Researcher: The target is a phage ABA sandwich domain-containing protein from Brucella.

Target sequence: MTQNLITRLSKLDAPDRGMDAEIEVAVRRIEAARSGLAEEYWANWQASPDGTVYDPHTRYSSNPFTASVDAVIALAKRVFGKVGYSVAETEDDGEAPFAFIHVNGEAYLGEGAMPAIALLIALLRAKEASHG

Starting binder: EEIEYDFENELITEEDLEMAFNFLDYAFEKKGKKKSPEIEKALEELVKNRKKITAREVIEFIEEAAREAGFRFRPMRFLR

The two are predicted to dock like this:
Amino acid sequence: MTQNLITRLSKLDAPDRGMDAEIEVAVRRIEAARSGLAEEYWANWQASPDGTVYDPHTRYSSNPFTASVDAVIALAKRVFGKVGYSVAETEDDGEAPFAFIHVNGEAYLGEGAMPAIALLIALLRAKEASHG
Amino acid sequence: EEIEYDFENELITEEDLEMAFNFLDYAFEKKGKKKSPEIEKALEELVKNRKKITAREVIEFIEEAAREAGFRFRPMRFLR
């Protein structure tokens, strides 16, 4: 699941509302499982290409993770609590932004077309490594 | 609502320093550049004085050094 998202994010050249919704669902599923909710409560959560997240009883708009570094920072704090991060970009057209997430004594690299996407990839790699 | 804790005036930790070096090493490697002797000397001083250096001082240095590598200033925060 997480590695599939990382691969797809790596191929984006712009913000993507569908990816925002998928990431929101993925994170919410992790939070629900961590809180002890049975799978039957969260297995039916769905993401749509327009950025909407559906559960059987409600709908809401996902946070703009692929467009906003601030949204990804908030997500990182949601997922890990205390987390270090760094983001860099260049004015040169031929070089992608990069980012790191620092957690549990490790550094996780992300690169992507946008600073937010780079940081998001780093975050998802850190989460995948935590097995959580 | 939880108020975010400000760690800028806290002393740097070994983990924070490793994060800073990792960031800089990657920035220069990505550009195919070598750190100047001035940057290398400053990094040695950071390690030497790490028990007296704040997180803010390290962040300010790293951001300035990243510009020498050709990267624009972006937010950075150490883990606390």
């Amino acid at each position: 699941m997480t590695q599939n998202l990382i691969t797809r994010l790596s191929k984006l050249d712009a913000p993507d509302r569908g990816m925002d919704a998928e990431i929101e669902v993925a994170v919410r599923r992790i939070e629900a499982a961590r809180s002890g909710l049975a799978e039957e409560y969260w297995a039916n959560w769905q993401a749509s290409p327009d950025g909407t997240v559906y559960d059987p009883h409600t709908r809401y708009s996902s946070n703009p993770f692929t467009a906003s570094v601030d949204a990804v920072i908030a997500l990182a704090k949601r997922v890990f609590g205390k987390v270090g991060y760094s983001v860099a970009e260049t004015e040169d057209d031929g070089e992608a932004p990069f980012a790191f997430i620092h957690v549990n004594g490790e550094a996780y690299l992300g690169e992507g077309a946008m600073p937010a996407i780079a940081l998001l990839i780093a975050l998802l790699r850190a989460k995948e490594a935590s097995h959580g | 609502e939880e108020i975010e804790y400000d760690f800028e005036n806290e002393l740097i930790t070994e983990e924070d320093l490793e994060m800073a070096f990792n960031f800089l090493d990657y920035a220069f490697e990505k550009k195919g550049k070598k750190k100047s002797p001035e940057i290398e000397k400053a990094l040695e001083e950071l390690v030497k004085n790490r028990k007296k250096i704040t997180a803010r001082e390290v962040i300010e240095f790293i951001e300035e050094a990243a510009r020498e590598a050709g990267f624009r200033f972006r937010p950075m925060r150490f883990l606390r």

Modeller: Every structure and outcome here is a computed prediction, unconfirmed by experiment.

Researcher: The first candidate is Glu15Asp, in the binder's first helix. What does it do?

Modeller: Glu15 has no steady contact with the target, and computed binding stays about level. Aspartate makes none either, so the starting binder remains the working design.

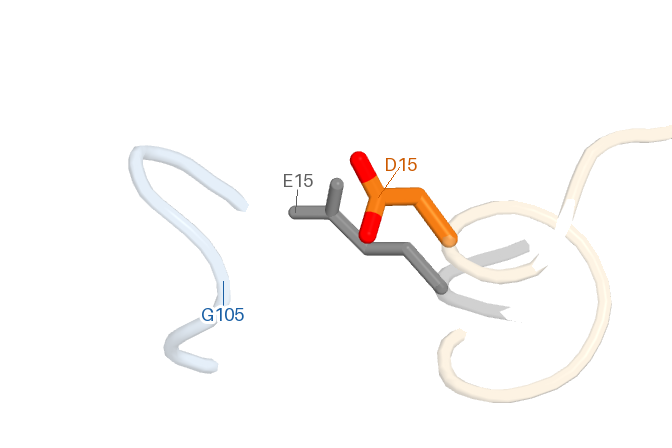
Glu15Asp near target Gly105, with the old side chain gray, the new one orange and target residues blue. These views use one predicted model apiece and draw its polar contacts as dashes; only those that persist from model to model count as bonds in the text.

Researcher: What about Gly70Gln, in a binder loop?

Modeller: The glycine only grazes target Thr90. Predicted affinity hardly moves. Glutamine gains a backbone hydrogen bond to Thr90, with no evident benefit, and is not kept.

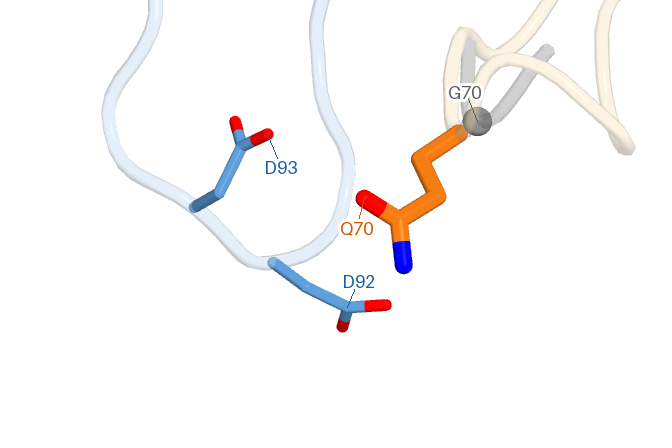
Gly70Gln with target Asp92 and Asp93.

Researcher: And Met19Glu, in the first helix?

Modeller: Methionine rests against target Gly84 and His102. The candidate scores about level with the working design. Glutamate retains only the His102 contact, suggesting that touching Gly84 from here matters little. Methionine stays.

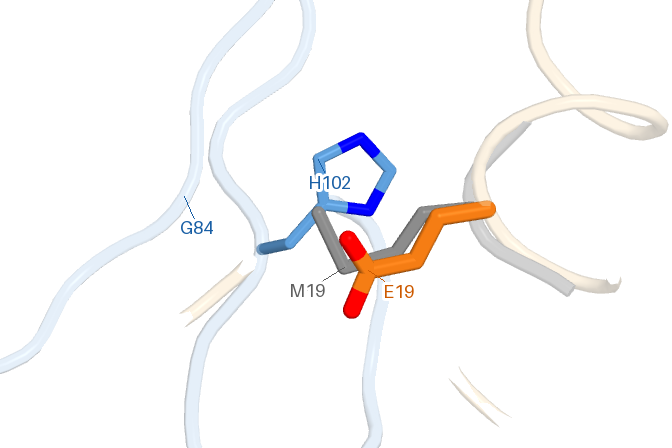
Met19Glu beside target Gly84 and His102.

Researcher: What happens with Arg72Tyr, in the binder's strand?

Modeller: Arginine pairs backbone to backbone with target Glu89, forms a salt bridge to it and also touches Glu91. Computed binding is essentially unchanged. Tyrosine loses the salt bridge but preserves the backbone bond and the Glu91 contact, so the charge seems dispensable. The edit is set aside.

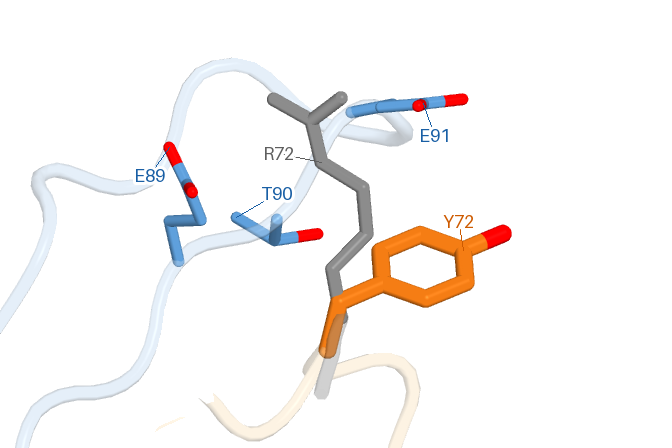
Arg72Tyr with target Glu89, Thr90 and Glu91.

Researcher: How does Lys31Arg fare in the first helix?

Modeller: Lysine hydrogen-bonds to target Thr90, forms a salt bridge with Asp92 and touches Glu95. Predicted affinity holds steady. Arginine loses the hydrogen bond but keeps the other two contacts, as might be expected of another long, positive side chain. The working design retains lysine.

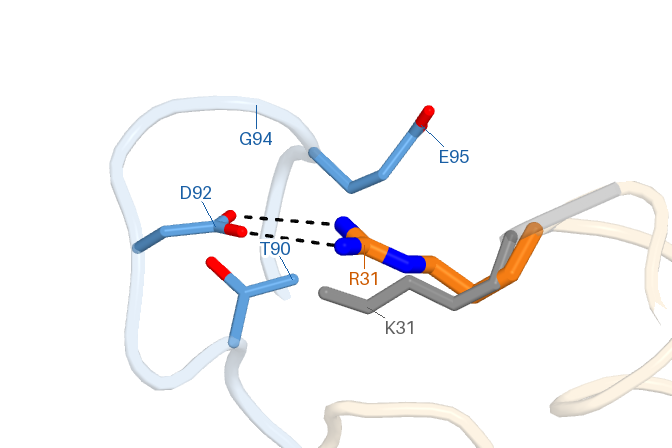
Lys31Arg among target Thr90, Asp92 and Glu95.

Researcher: And Phe23Glu, on the same helix?

Modeller: The ring lies against target Ser86, Ala88 and Phe98. This candidate is predicted to bind more weakly and is dropped. The binder shifts, with glutamate hydrogen-bonding to target Ser86 and His102 and touching Phe100. Those polar bonds probably cannot repay the lost aromatic packing and the cost of partly burying a charge.

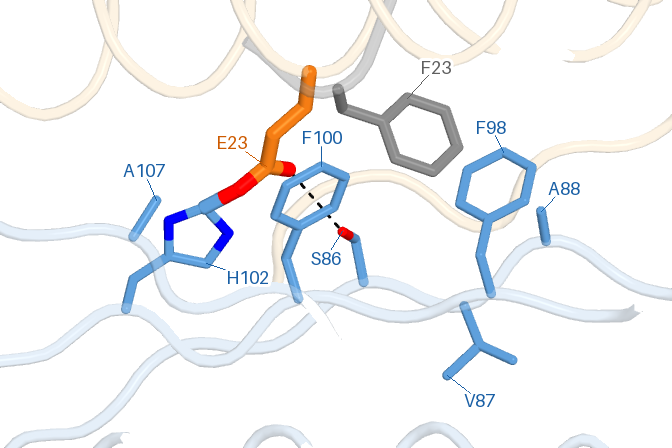
Phe23Glu with target Ser86, Ala88, Phe98, Phe100 and His102.

Researcher: What does Phe71Ala do to the strand?

Modeller: Phenylalanine contacts target Ala88, Glu89, Thr90 and Phe98. Computed binding stays about the same. Alanine merely brushes Glu89, while binder Leu79 picks up contacts with target Lys77 and Tyr85, which may compensate. The edit is not carried forward.

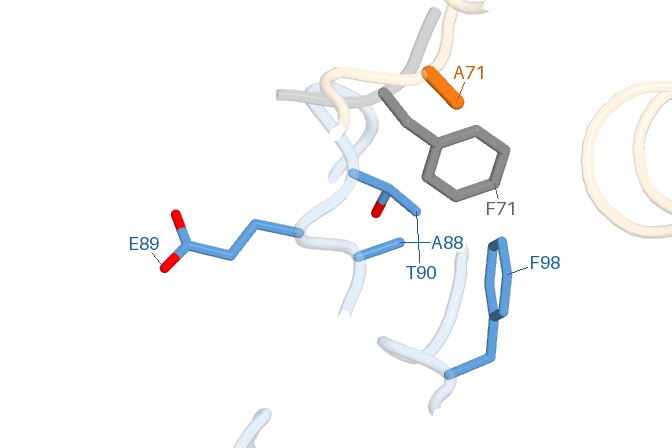
Phe71Ala facing target Ala88, Glu89, Thr90 and Phe98.

Researcher: What about Leu17Val, in the first helix?

Modeller: Leucine makes no lasting target contact, and the candidate scores alongside the working design. Valine also stays off the interface and is not adopted.

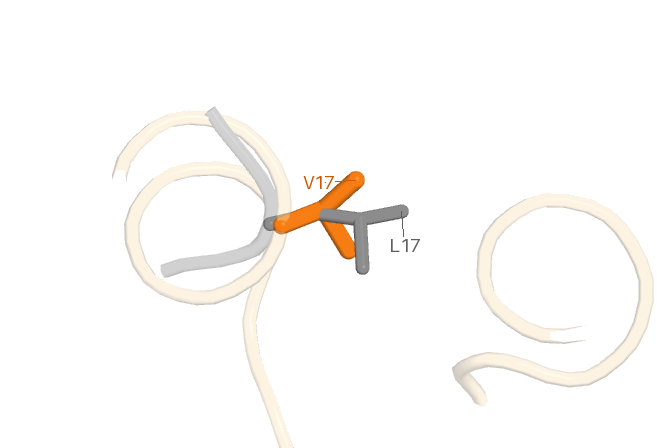
Leu17Val, with no target residue near enough to draw.

Researcher: And Ala27Arg, further along that helix?

Modeller: Alanine sits against target Phe98. Predicted affinity falls. Arginine touches target Thr90 and Phe98 and forms a salt bridge with Glu95, but the binder moves: its Lys30 leaves target Phe98, and its Lys31 loses the bond to target Thr90. The site probably lacks room for a long side chain, and alanine stays.

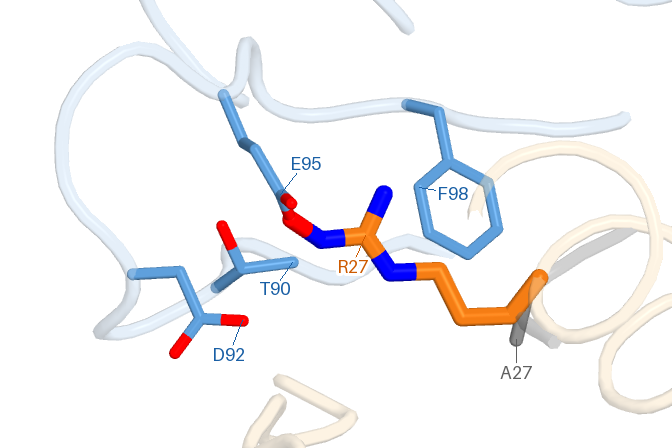
Ala27Arg with target Thr90, Asp92, Glu95 and Phe98.

Researcher: How about Phe73Leu, in the strand?

Modeller: This phenylalanine has no steady target contact. Computed binding goes up, making this the working design. Leucine only skims target Val87, but binder Pro75 now settles against target Tyr85 and Val87, while binder Arg74 loses its packing against Val87. The smaller side chain may help indirectly, by letting the strand seat differently.

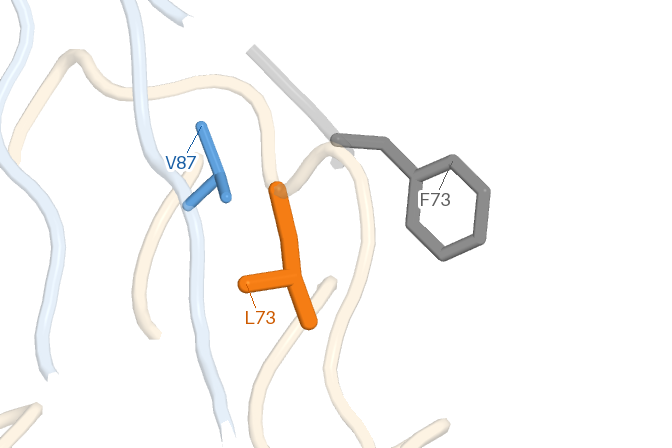
Phe73Leu near target Val87.

Researcher: What comes of Phe23Tyr/Lys31Pro/Arg74Lys?

Modeller: In the helix, Phe23 touches target Ser86, Ala88 and Phe98, and Lys31 reaches target Thr90, Asp92 and Glu95. The strand's Arg74 has a backbone bond to target Val87 and a salt bridge to Glu89. The combination scores below the working design and is discarded. Tyrosine loses Ser86, proline loses all steady contacts, and the new lysine preserves both of arginine's bonds. Proline is a plausible culprit, since it also tends to disrupt helices, but no edit is isolated.

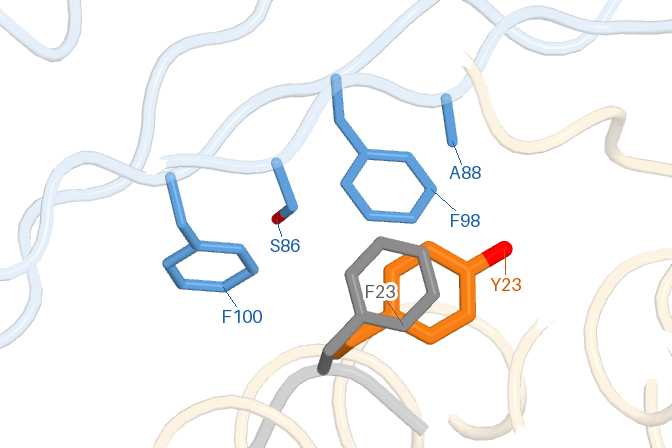
Phe23Tyr with target Ser86, Ala88, Phe98 and Phe100.

Researcher: And Lys30Glu, in the first helix?

Modeller: Lysine lies along target Phe98 and forms a salt bridge with Glu111. Predicted affinity falls steeply. Glutamate puts a negative charge near target Glu95 and Glu111, and binder Phe71 comes away from target Ala88, Glu89 and Phe98. Trading attraction for repulsion is the likely cause, and lysine is retained.

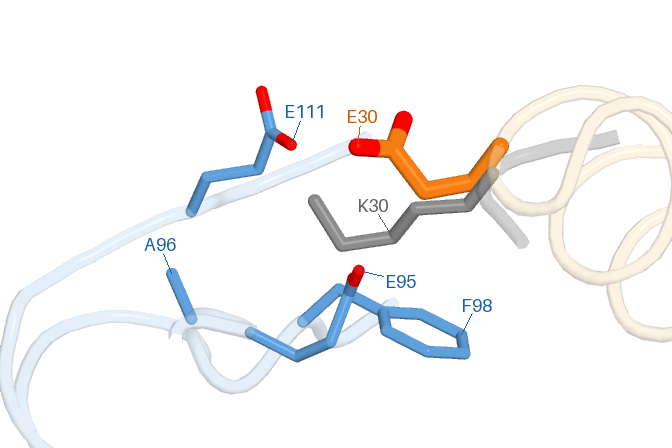
Lys30Glu among target Glu95, Phe98 and Glu111.

Researcher: What does Leu79Pro do in the binder's tail?

Modeller: Leucine touches target Lys82, Val83 and Gly84. The candidate is predicted to bind more tightly and becomes the working design. Proline keeps those contacts and adds target His102. Its ring restricts the backbone, which may steady a flexible tail against the target.

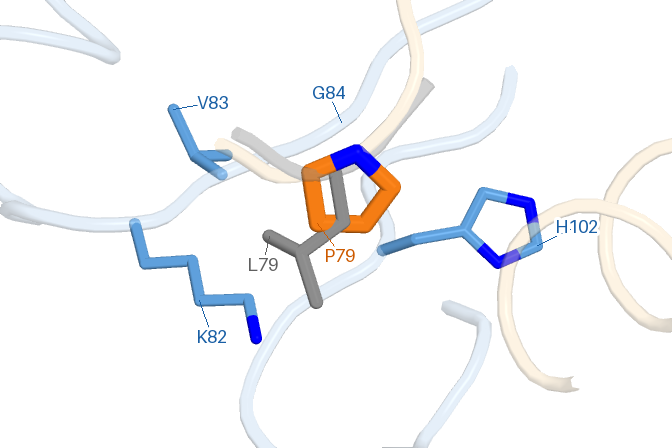
Leu79Pro with target Lys82, Val83, Gly84 and His102.

Researcher: How does Tyr26Phe/Phe71Leu/Leu73Trp compare?

Modeller: The helix's Tyr26 contacts target Phe98, Phe100 and Leu109 and hydrogen-bonds to Glu111. Binder Phe71 covers target Ala88 to Thr90 and Phe98, while binder Leu73 grazes target Ser86 and Val87. Computed binding goes down, so the working design stands. At position 26, phenylalanine keeps the packing but lacks the hydroxyl for Glu111. Leucine at 71 reaches only Thr90 and Phe98, and tryptophan scarcely meets Val87. The lost bond, reduced packing or renewed bulk at 73 could each contribute.

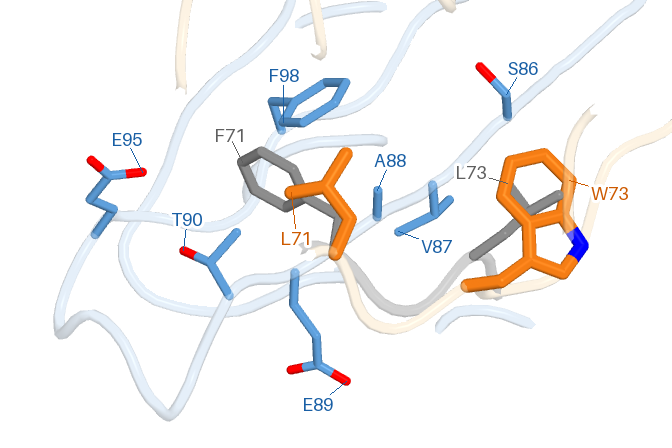
Phe71Leu/Leu73Trp along target Ser86 to Thr90, with Glu95 and Phe98.

Researcher: And Glu2Asp/Ala66Leu/Arg74Val?

Modeller: Neither Glu2, in the binder's opening loop, nor Ala66, in its third helix, has a steady target contact. Binder Arg74 lies against target Val87 and Glu89, with its backbone bond and salt bridge. Predicted affinity rises, and all three edits enter the working design. Aspartate stays out of contact, and leucine brushes target Ala88. Valine gives up the salt bridge, keeps the other contacts and adds Ala88, while binder Phe23 gains target Val87 and Phe100. Valine's preference for strands may tighten the fit, though the credit cannot be assigned to one edit.

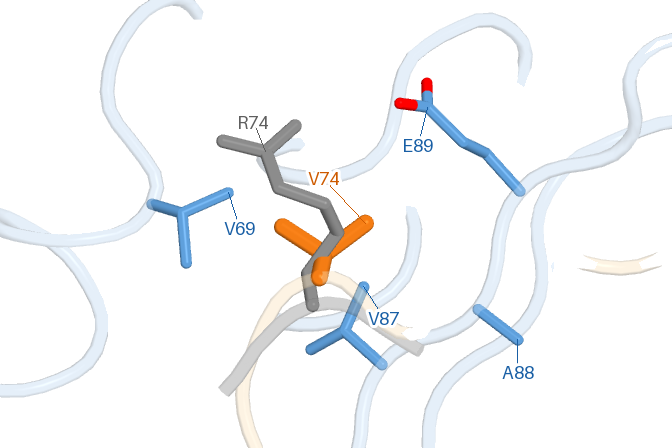
Arg74Val with target Val69, Val87, Ala88 and Glu89.

Researcher: What about Asn22Thr, in the first helix?

Modeller: Asparagine lightly touches target Phe100, His102 and Ala107. Computed binding barely changes. Threonine sits more firmly against Phe100 and His102, but that brings no clear advantage, and the edit is left out.

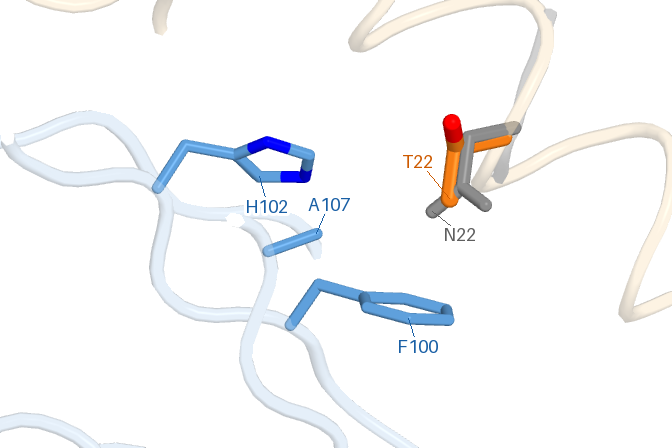
Asn22Thr beside target Phe100, His102 and Ala107.

Researcher: Which design comes out best overall?

Modeller: The one carrying Glu2Asp/Ala66Leu/Phe73Leu/Arg74Val/Leu79Pro. It is predicted to bind far more tightly than the start, with a confidently modelled interface.

Final sequence: EDIEYDFENELITEEDLEMAFNFLDYAFEKKGKKKSPEIEKALEELVKNRKKITAREVIEFIEEALREAGFRLVPMRFPR

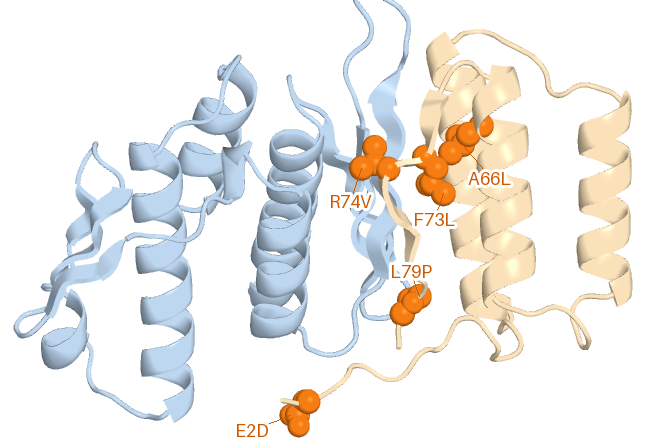
The whole final complex, with the target pale blue, the binder pale orange and side chains that differ from the start as orange spheres.

Researcher: So what does this target want from a binder?

Modeller: The predictions favor a strand that pairs with the target's own, with binder positions 72, 74, 75 and 77 making backbone bonds to target Glu89, Val87 and Tyr85. Fit seems to matter more here than either individual salt bridge to Glu89. Leucine is favored at binder position 73 and proline in the tail at 79, while valine at 74 is supported only alongside its companion edits.

On the binder's first helix, they favor phenylalanine at 23 and a small residue at 27 against target Phe98, and above all a positive side chain at 30 facing target Glu111. More tentatively, they support tyrosine at binder position 26 and lysine or arginine at 31. The things to avoid are negative charge at 23 or 30, a long side chain at 27, and possibly proline at 31 or a bulky aromatic ring at 73.